The target is the copper homeostasis protein CutC from Spiroplasma.

Target sequence: MVMVRNNNGFNITDNDFKIFKRDIEFIKTTHASGIVCGILTKDNNIDVERISEIIKLAKPLKITFHRAFDEIFNKKQALEQLVKLGVTTVLTSGGQDNIVNNINKFKELKKLNLPIKILAAGGVNLENVNVLLKNSINDIHVGKCVHEDNIFNIINYKLINNIKNIA

Starting minibinder sequence: MKRIYIDLETPKTWEEFDRVAERVAELLRAAGLADEEDPRDYVHFNDEDGINAMRKEVTRRLREQ

This is the structural model for those sequences.
């Protein structure tokens, strides 16, 4: 999965959107299975028109909506919009804080039983992933794992073995 | 089902991308932390440098055809 991002926040200009579409066209020519993106209106709602256009352009790539979702006030409505648009996955902390402070809010979103994969994200690392697993949170996005160029494979083994010992 | 998705630093080449995705998914599946879905779904590259590296690699391959 490859993130399509803009350094100017989640409410983007028309020029930024042209760049987003160009980037998606390049990603479609690659081995990537999908994209991670998120676009909000200036009121912090899903930019339905732009997201709909991205989904059509990106086919057959999978679409994950990133933690721009956490800026949205009405998260239930937002999830329903993502389902209708054909988004398959969303990253959320359940609030505007770390996931470990929002476990109950996250579980409330999961209980909606919508046909979208909801990944617990935001401040998740190898030290705290156990907290989520012990709370029956089974779909988890672990944040950036640092690696050194000369030990990239060793870091991958250490990360997976640590997670394996939790399960 | 437990599913763990991982952010990694952006690889420099598609060969590295494919190797990482296959390796991570293989290890996750062996641990009961991934299903039989596409291994590329479990690895995220979420910075702008990743896109730029991928554009360079795609351009290089097209020139070599």
């Amino acid at each position: 999965m490859v993130m399509v991002r803009n350094n100017n926040g989640f409410n983007i200009t028309d020029n930024d959107f042209k760049i987003f579409k160009r980037d998606i066209e390049f990603i479609k020519t690659t081995h990537a299975s999908g994209i991670v993106c998120g676009i909000l209106t200036k009121d912090n709602n899903i930019d339905v028109e732009r997201i709909s256009e991205i989904i059509k352009l990106a086919k057959p790539l999978k679409i994950t909506f990133h933690r721009a979702f956490d800026e949205i006030f009405n998260k239930k409505q937002a999830l329903e919009q993502l389902v209708k648009l054909g988004v398959t996955t969303v990253l959320t902390s359940g609030g505007q804080d770390n996931i470990v402070n929002n476990i109950n809010k996250f579980k409330e979103l999961k209980k909606l039983n919508l046909p979208i994969k909801i990944l617990a994200a935001g401040g998740v690392n190898l030290e705290n992933v156990n907290v989520l697993l012990k709370n029956s949170i089974n779909d988890i996005h672990v944040g950036k794992c640092v690696h050194e160029d000369n030990i990239f494979n060793i870091i991958n083994y250490k990360l997976i073995n640590n997670i394996k010992n939790i399960a | 089902m437990k599913r763990i998705y991982i952010d990694l630093e952006t690889p420099k080449t598609w060969e590295e991308f494919d190797r990482v995705a296959e390796r991570v998914a293989e290890l996750l599946r062996a641990a009961g932390l991934a299903d039989e879905e596409d291994p590329r779904d479990y690895v995220h590259f979420n910075d702008e440098d990743g896109i730029n590296a991928m554009r360079k690699e795609v351009t290089r391959r097209l020139r070599e055809q």

All structures and binding effects are computational predictions, with no experimental measurement behind them.

## Round 1: R55M

R55M, in the binder's second helix, is computed to be unfavorable against the baseline, the best design so far. Methionine still rests against target F26 but cannot form arginine's salt bridge with target D23, which may explain the loss. The starting design remains the baseline.

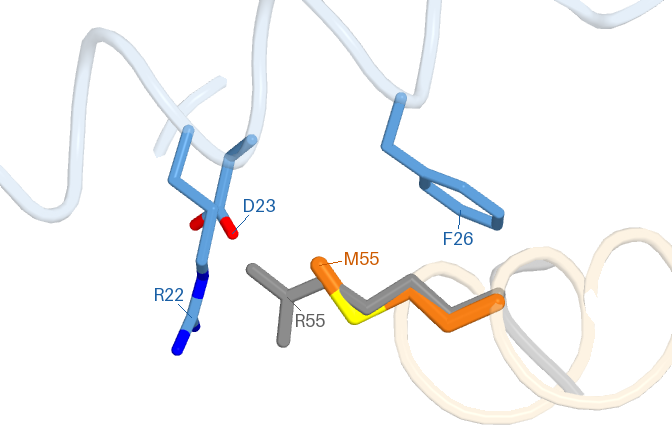
R55M beside target R22, D23 and F26, with the old side chain gray, the new one orange and target residues blue. Dashes in these pictures mark polar contacts in a single prediction; the description keeps to bonds found in a majority of the models.

## Round 2: D38I

The loop edit D38I is computed to be strongly unfavorable and is dropped. Aspartate only grazes target S33 and K62, yet the variant has no reliable bound model. A branched, hydrophobic side chain may suit the loop itself poorly.

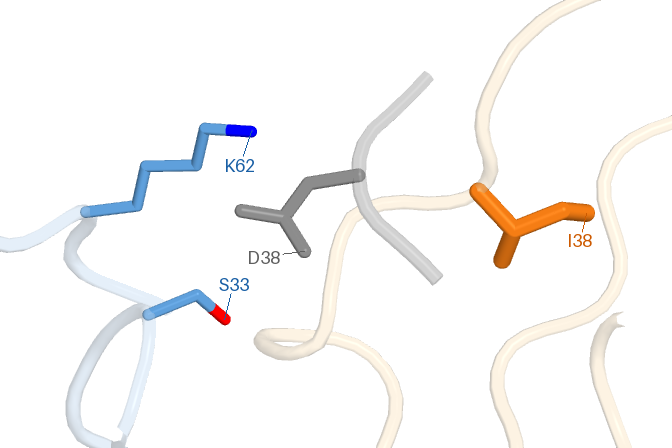
D38I near target S33 and K62, with the variant overlaid on the earlier pose.

## Round 3: K2P, I4L, E48I

Together, K2P, I4L and E48I are computed to be neutral, so the baseline stands. Proline near the binder's N-terminus keeps target L133 but loses N138. Leucine in the first strand extends from target I140 to V142 and I163, while position 48 in the second helix stays peripheral. Gains and losses may cancel.

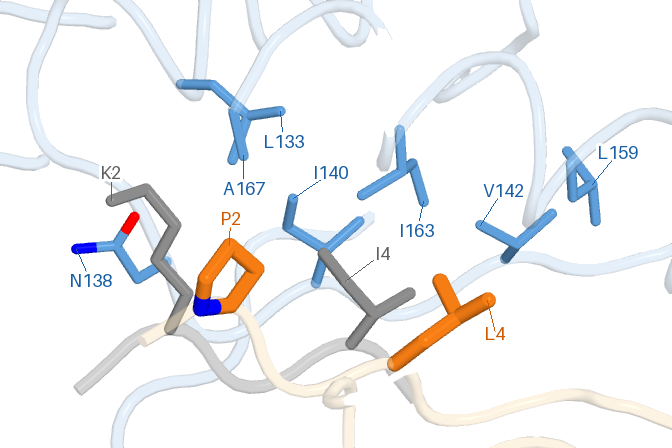
I4L and K2P with target L133, N138, I140, V142 and I163.

## Round 4: K2I

K2I makes essentially no computed difference and is not kept. Isoleucine preserves lysine's packing against target L133 and N138 and adds K158, suggesting that this position does not need a charge.

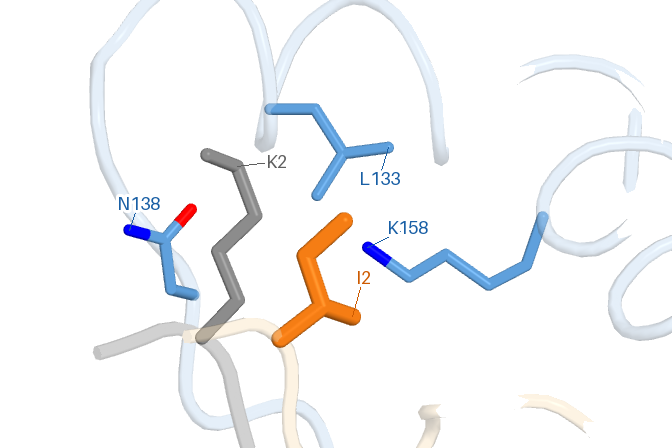
K2I with target L133, N138 and K158.

## Round 5: F45L

F45L, in the second strand, is also computed to be neutral, leaving the baseline unchanged. The backbone hydrogen bonds to target M1 and M3 persist, and leucine adds contact with target V2. Strand pairing here evidently does not require the aromatic ring.

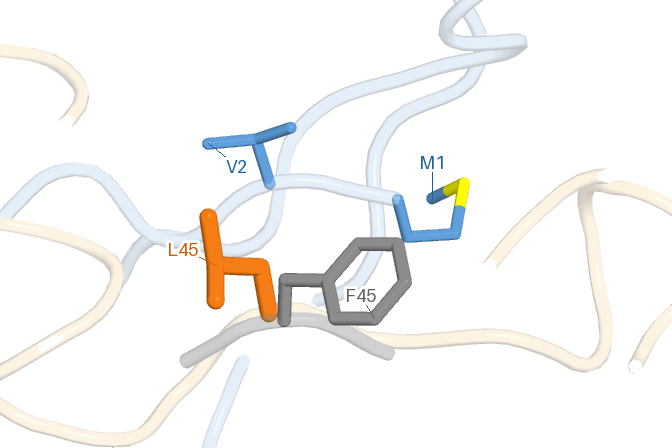
F45L with target M1 and V2.

## Round 6: V20E, H44E, R55I

The combination of V20E, H44E and R55I is computed to be strongly unfavorable and is discarded. No dependable complex emerges. In the baseline, V20 in the first helix meets target F152, H44 in the second strand hydrogen-bonds to target H141, and R55 pairs with target D23. The edits change the charge at all these sites, so blame cannot be assigned to any one.

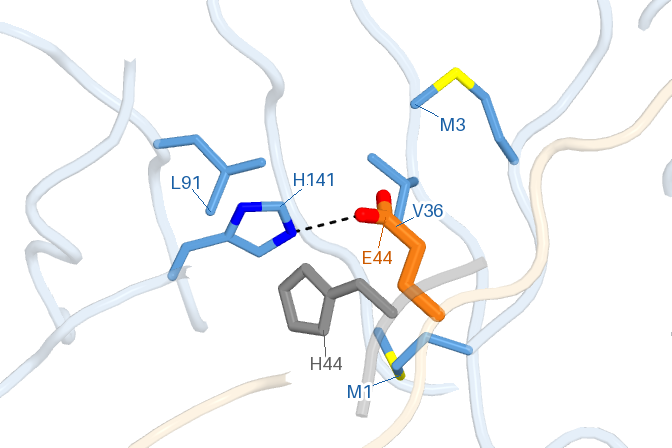
H44E with target M1, M3, V36 and H141.

## Round 7: R19M

For R19M, in the first helix, the computed effect is negligible and the baseline holds. Methionine largely gives up arginine's packing on target F152, while binder L27 gains contact with that ring, possibly compensating.

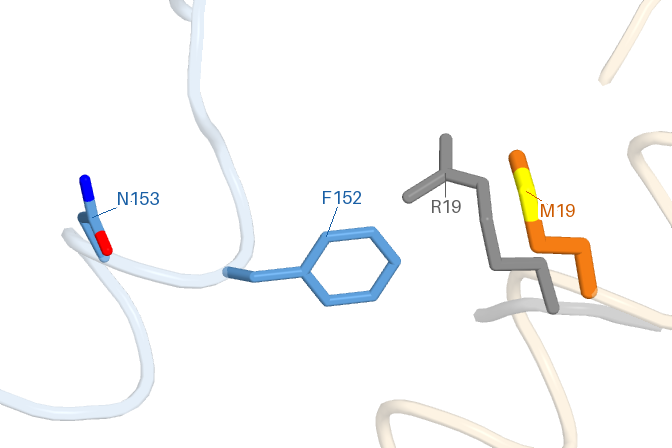
R19M with target F152 and N153.

## Round 8: W14L, N46D, E48I

W14L, N46D and E48I are jointly computed to be favorable and form the new baseline. In the first helix, leucine keeps tryptophan's contact with target T30, while I48 only brushes target R5.

The clearest change is in the second strand. N46 has a backbone hydrogen bond with target R5, whereas D46 forms a salt bridge with R5 and a backbone hydrogen bond with target K144, still packing on M3. An acid between these basic residues is a plausible source of the gain, although no variant isolates it.

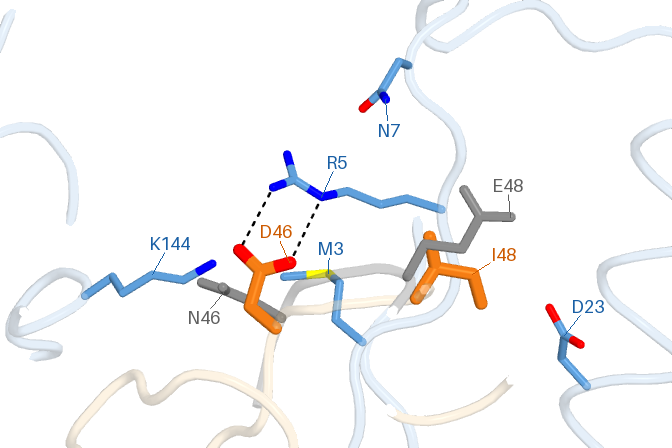
N46D and E48I with target M3, R5, N7, D23 and K144.

## Round 9: H44R

H44R is computed to be unfavorable and is not retained. Histidine packs against target M1, V36 and H141 and hydrogen-bonds to H141. Arginine keeps V36 and reaches M3 but loses M1 and H141, suggesting that the compact ring fits better than a long cationic chain.

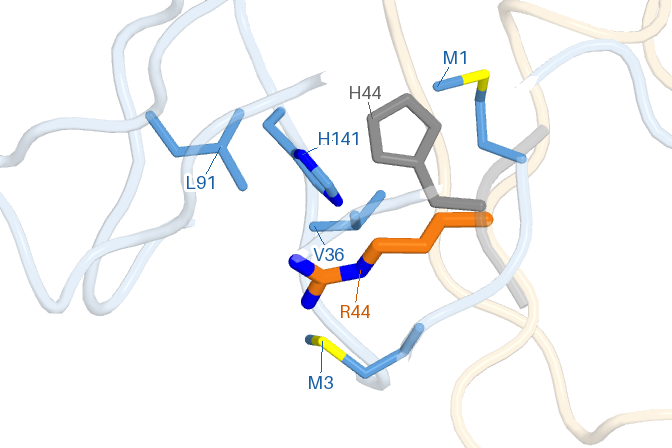
H44R with target M1, M3, V36 and H141.

## Round 10: D38N

A favorable effect is computed for D38N, which joins the baseline. Asparagine only skims target K62, and the model loses both binder R40's backbone hydrogen bond with target M1 and R55's salt bridge with target D23. The contacts do not explain the gain, and that salt bridge appears dispensable here. Set beside D38I, the result suggests that the loop prefers a small polar residue without needing a charge.

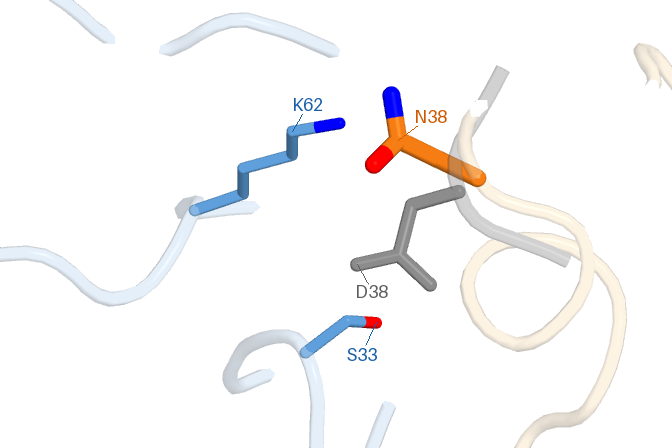
D38N near target S33 and K62.

## Round 11: F45M

F45M is computed to be unfavorable, so phenylalanine stays. Like leucine in round 5, methionine keeps the backbone pairing with target M1 and M3 and adds contact with V2. These contacts do not account for the different outcomes.

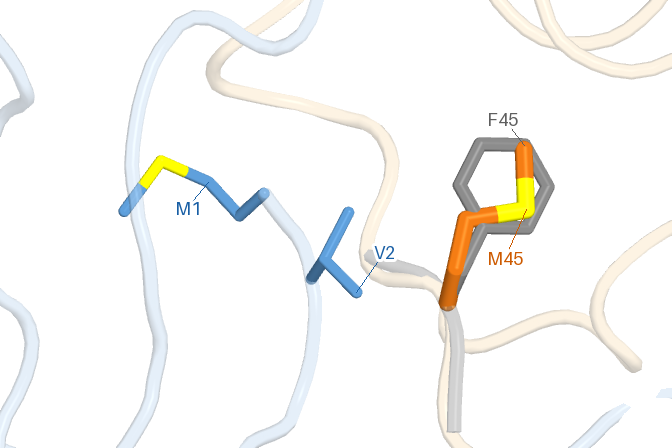
F45M with target M1 and V2.

## Round 12: D7L, L8I, L14Y

The computed effect of D7L, L8I and L14Y is strongly unfavorable, and none is kept. In the first strand, L7 loses aspartate's packing on target K144 and its backbone hydrogen bond with C145. I8 retains target I151, and Y14 adds target F26 to T30. Removing an acid beside K144 and shortening the strand pairing may be responsible, but the edits are not separated.

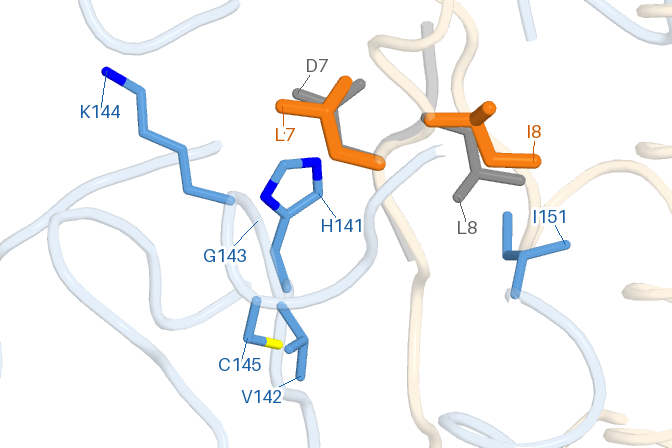
D7L and L8I with target H141, V142, G143, K144, C145 and I151.

## Round 13: L8F, V24W, F45V

L8F, V24W and F45V are computed to be strongly unfavorable as a set, and the baseline stands. F8 trades target I151 for C145, W24 in the first helix keeps target F152 and I155, and V45 keeps its backbone pairing. Binder I6 loses target I155 and L159, so the larger rings may be crowding this hydrophobic patch, though individual effects are unknown.

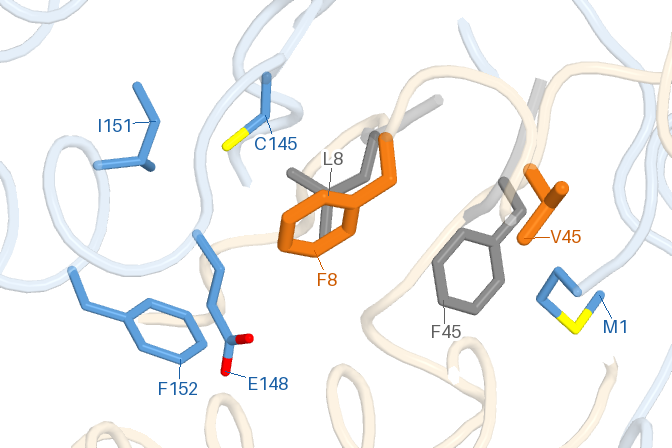
F45V and L8F with target M1, C145, E148, I151 and F152.

## Round 14: L28N

L28N, in the first helix, is computed to be strongly unfavorable and is dropped. Leucine has no persistent target contact, yet the variant cannot be placed reliably on the target. L28 may support the binder's own hydrophobic core, where a polar amide would be costly.

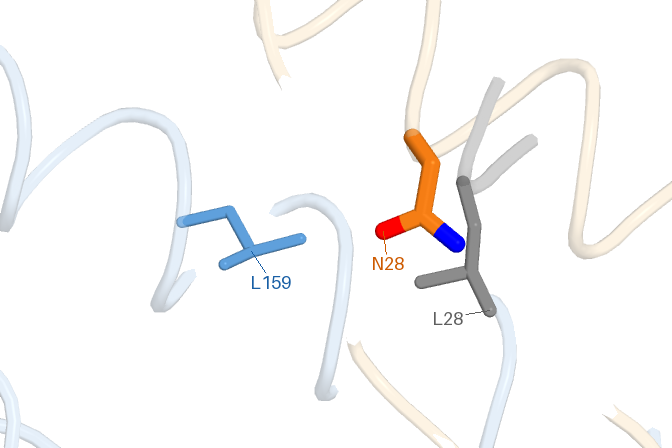
L28N near target L159.

## Round 15: F17S

An unfavorable effect is computed for F17S, which is not kept. Phenylalanine reaches from the first helix to target V2 and A32, while serine holds neither and probably leaves a nonpolar space unfilled. Binder D46 also loses its salt bridge with target R5.

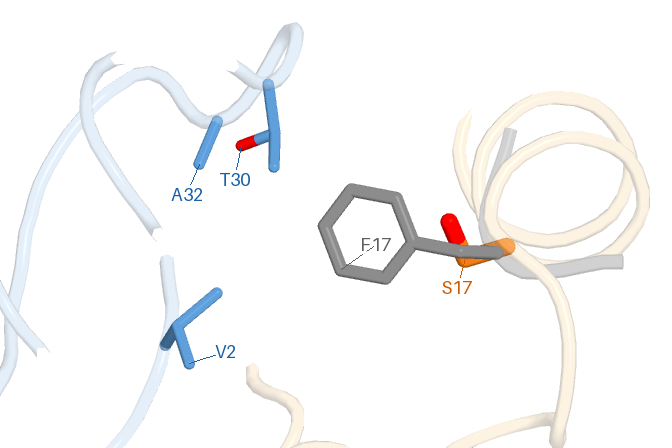
F17S with target V2, T30 and A32.

## Round 16: I51F

I51F, in the second helix, is computed to be favorable and enters the baseline. Isoleucine packs only against target V2, whereas phenylalanine also reaches D23, F26 and I27. The larger ring probably fills the space between the target's N-terminal strand and this helix. Binder R55 also regains its salt bridge with target D23.

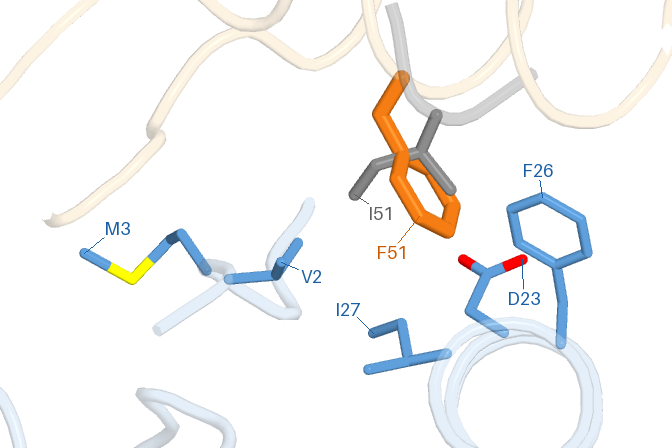
I51F with target V2, M3, D23, F26 and I27.

## Round 17: Y5E

Y5E, in the first strand, is computed to be unfavorable, and tyrosine is retained. Glutamate preserves the backbone pairing with target I140 and V142 and the contact with L119. It loses tyrosine's packing on target I140 and H141 and its hydrogen bond to K117, forming no salt bridge in exchange. The site appears to suit a ring with a polar tip.

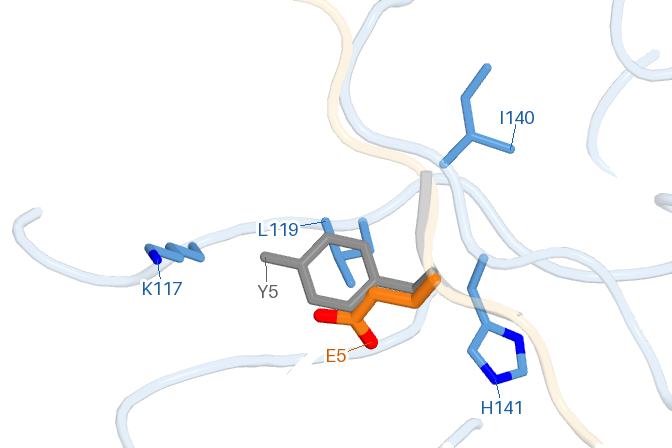
Y5E with target K117, L119, I140 and H141.

## Round 18: M54W

For M54W, in the second helix, the computed effect is strongly unfavorable, so methionine stays. It lies against target F26, whereas tryptophan makes no lasting target contact. The rigid indole may be too bulky for a place that a flexible chain can occupy.

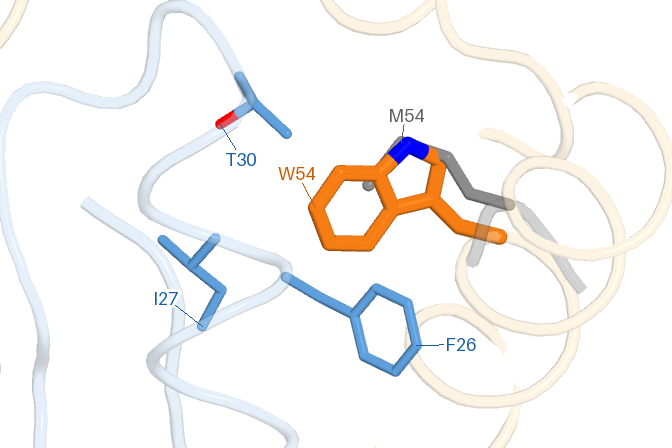
M54W with target F26, I27 and T30.

## Round 19: H44E

Alone, H44E is computed to be unfavorable and is not adopted. Glutamate keeps contact with target M1 and V36 and still hydrogen-bonds to H141, but no longer packs against it. Arginine loses the same packing, suggesting that histidine's ring contributes something a hydrogen bond alone cannot replace.

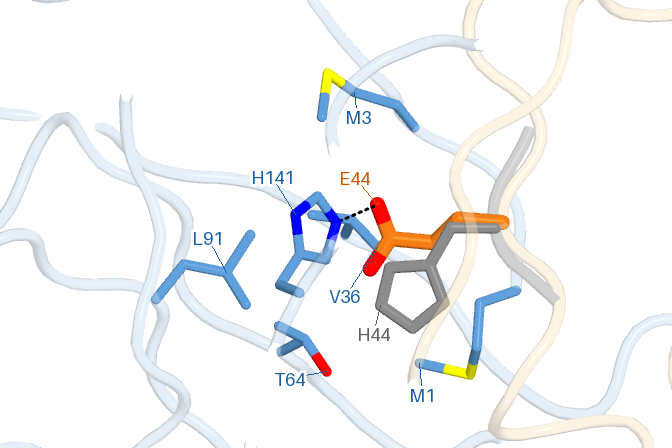
H44E with target M1, M3, V36 and H141.

## Final design

The best design carries W14L, D38N, N46D, E48I and I51F. Together they are computed to be strongly favorable relative to the start, and the interface is predicted with confidence.

Final sequence: MKRIYIDLETPKTLEEFDRVAERVAELLRAAGLADEENPRDYVHFDDIDGFNAMRKEVTRRLREQ

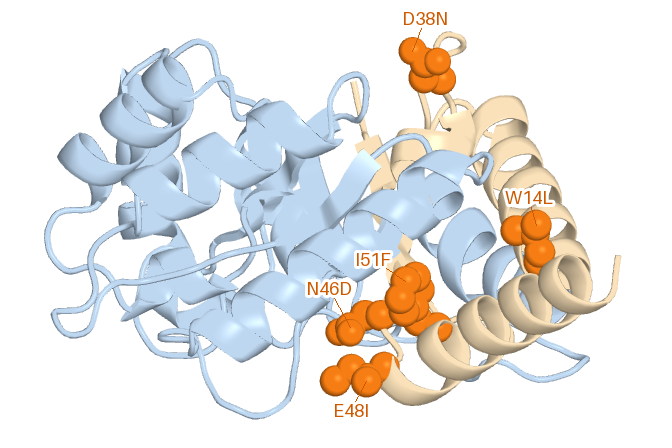
The final complex, with the target pale blue, the binder pale orange and side chains that differ from the start as orange spheres.

## What the target wants

The predictions favor a binder that pairs backbones with the target in two places: binder R3, Y5 and D7 along target N138 to V142, and binder V43 and F45 along target M1 to M3. On these strands they favor tyrosine at 5 and histidine at 44, both against target H141. Acids at 7 and 46, near target K144 and R5, also appear suitable, though that evidence comes from combined edits.

On the binder's helices, the predictions favor fitted nonpolar side chains: phenylalanine at 17 against target V2 and A32, phenylalanine at 51 against target V2, F26 and I27, and methionine at 54 against target F26. Arginine is preferred to methionine at 55, beside target D23. Binder positions 2 and 19 tolerate the substitutions tried.

The predictions argue against tryptophan at 54, serine at 17, methionine at 45, and charged replacements for the rings at 5 and 44. Positions with little target contact matter too: the models favor leucine over asparagine at 28, and asparagine at 38, where isoleucine is best avoided.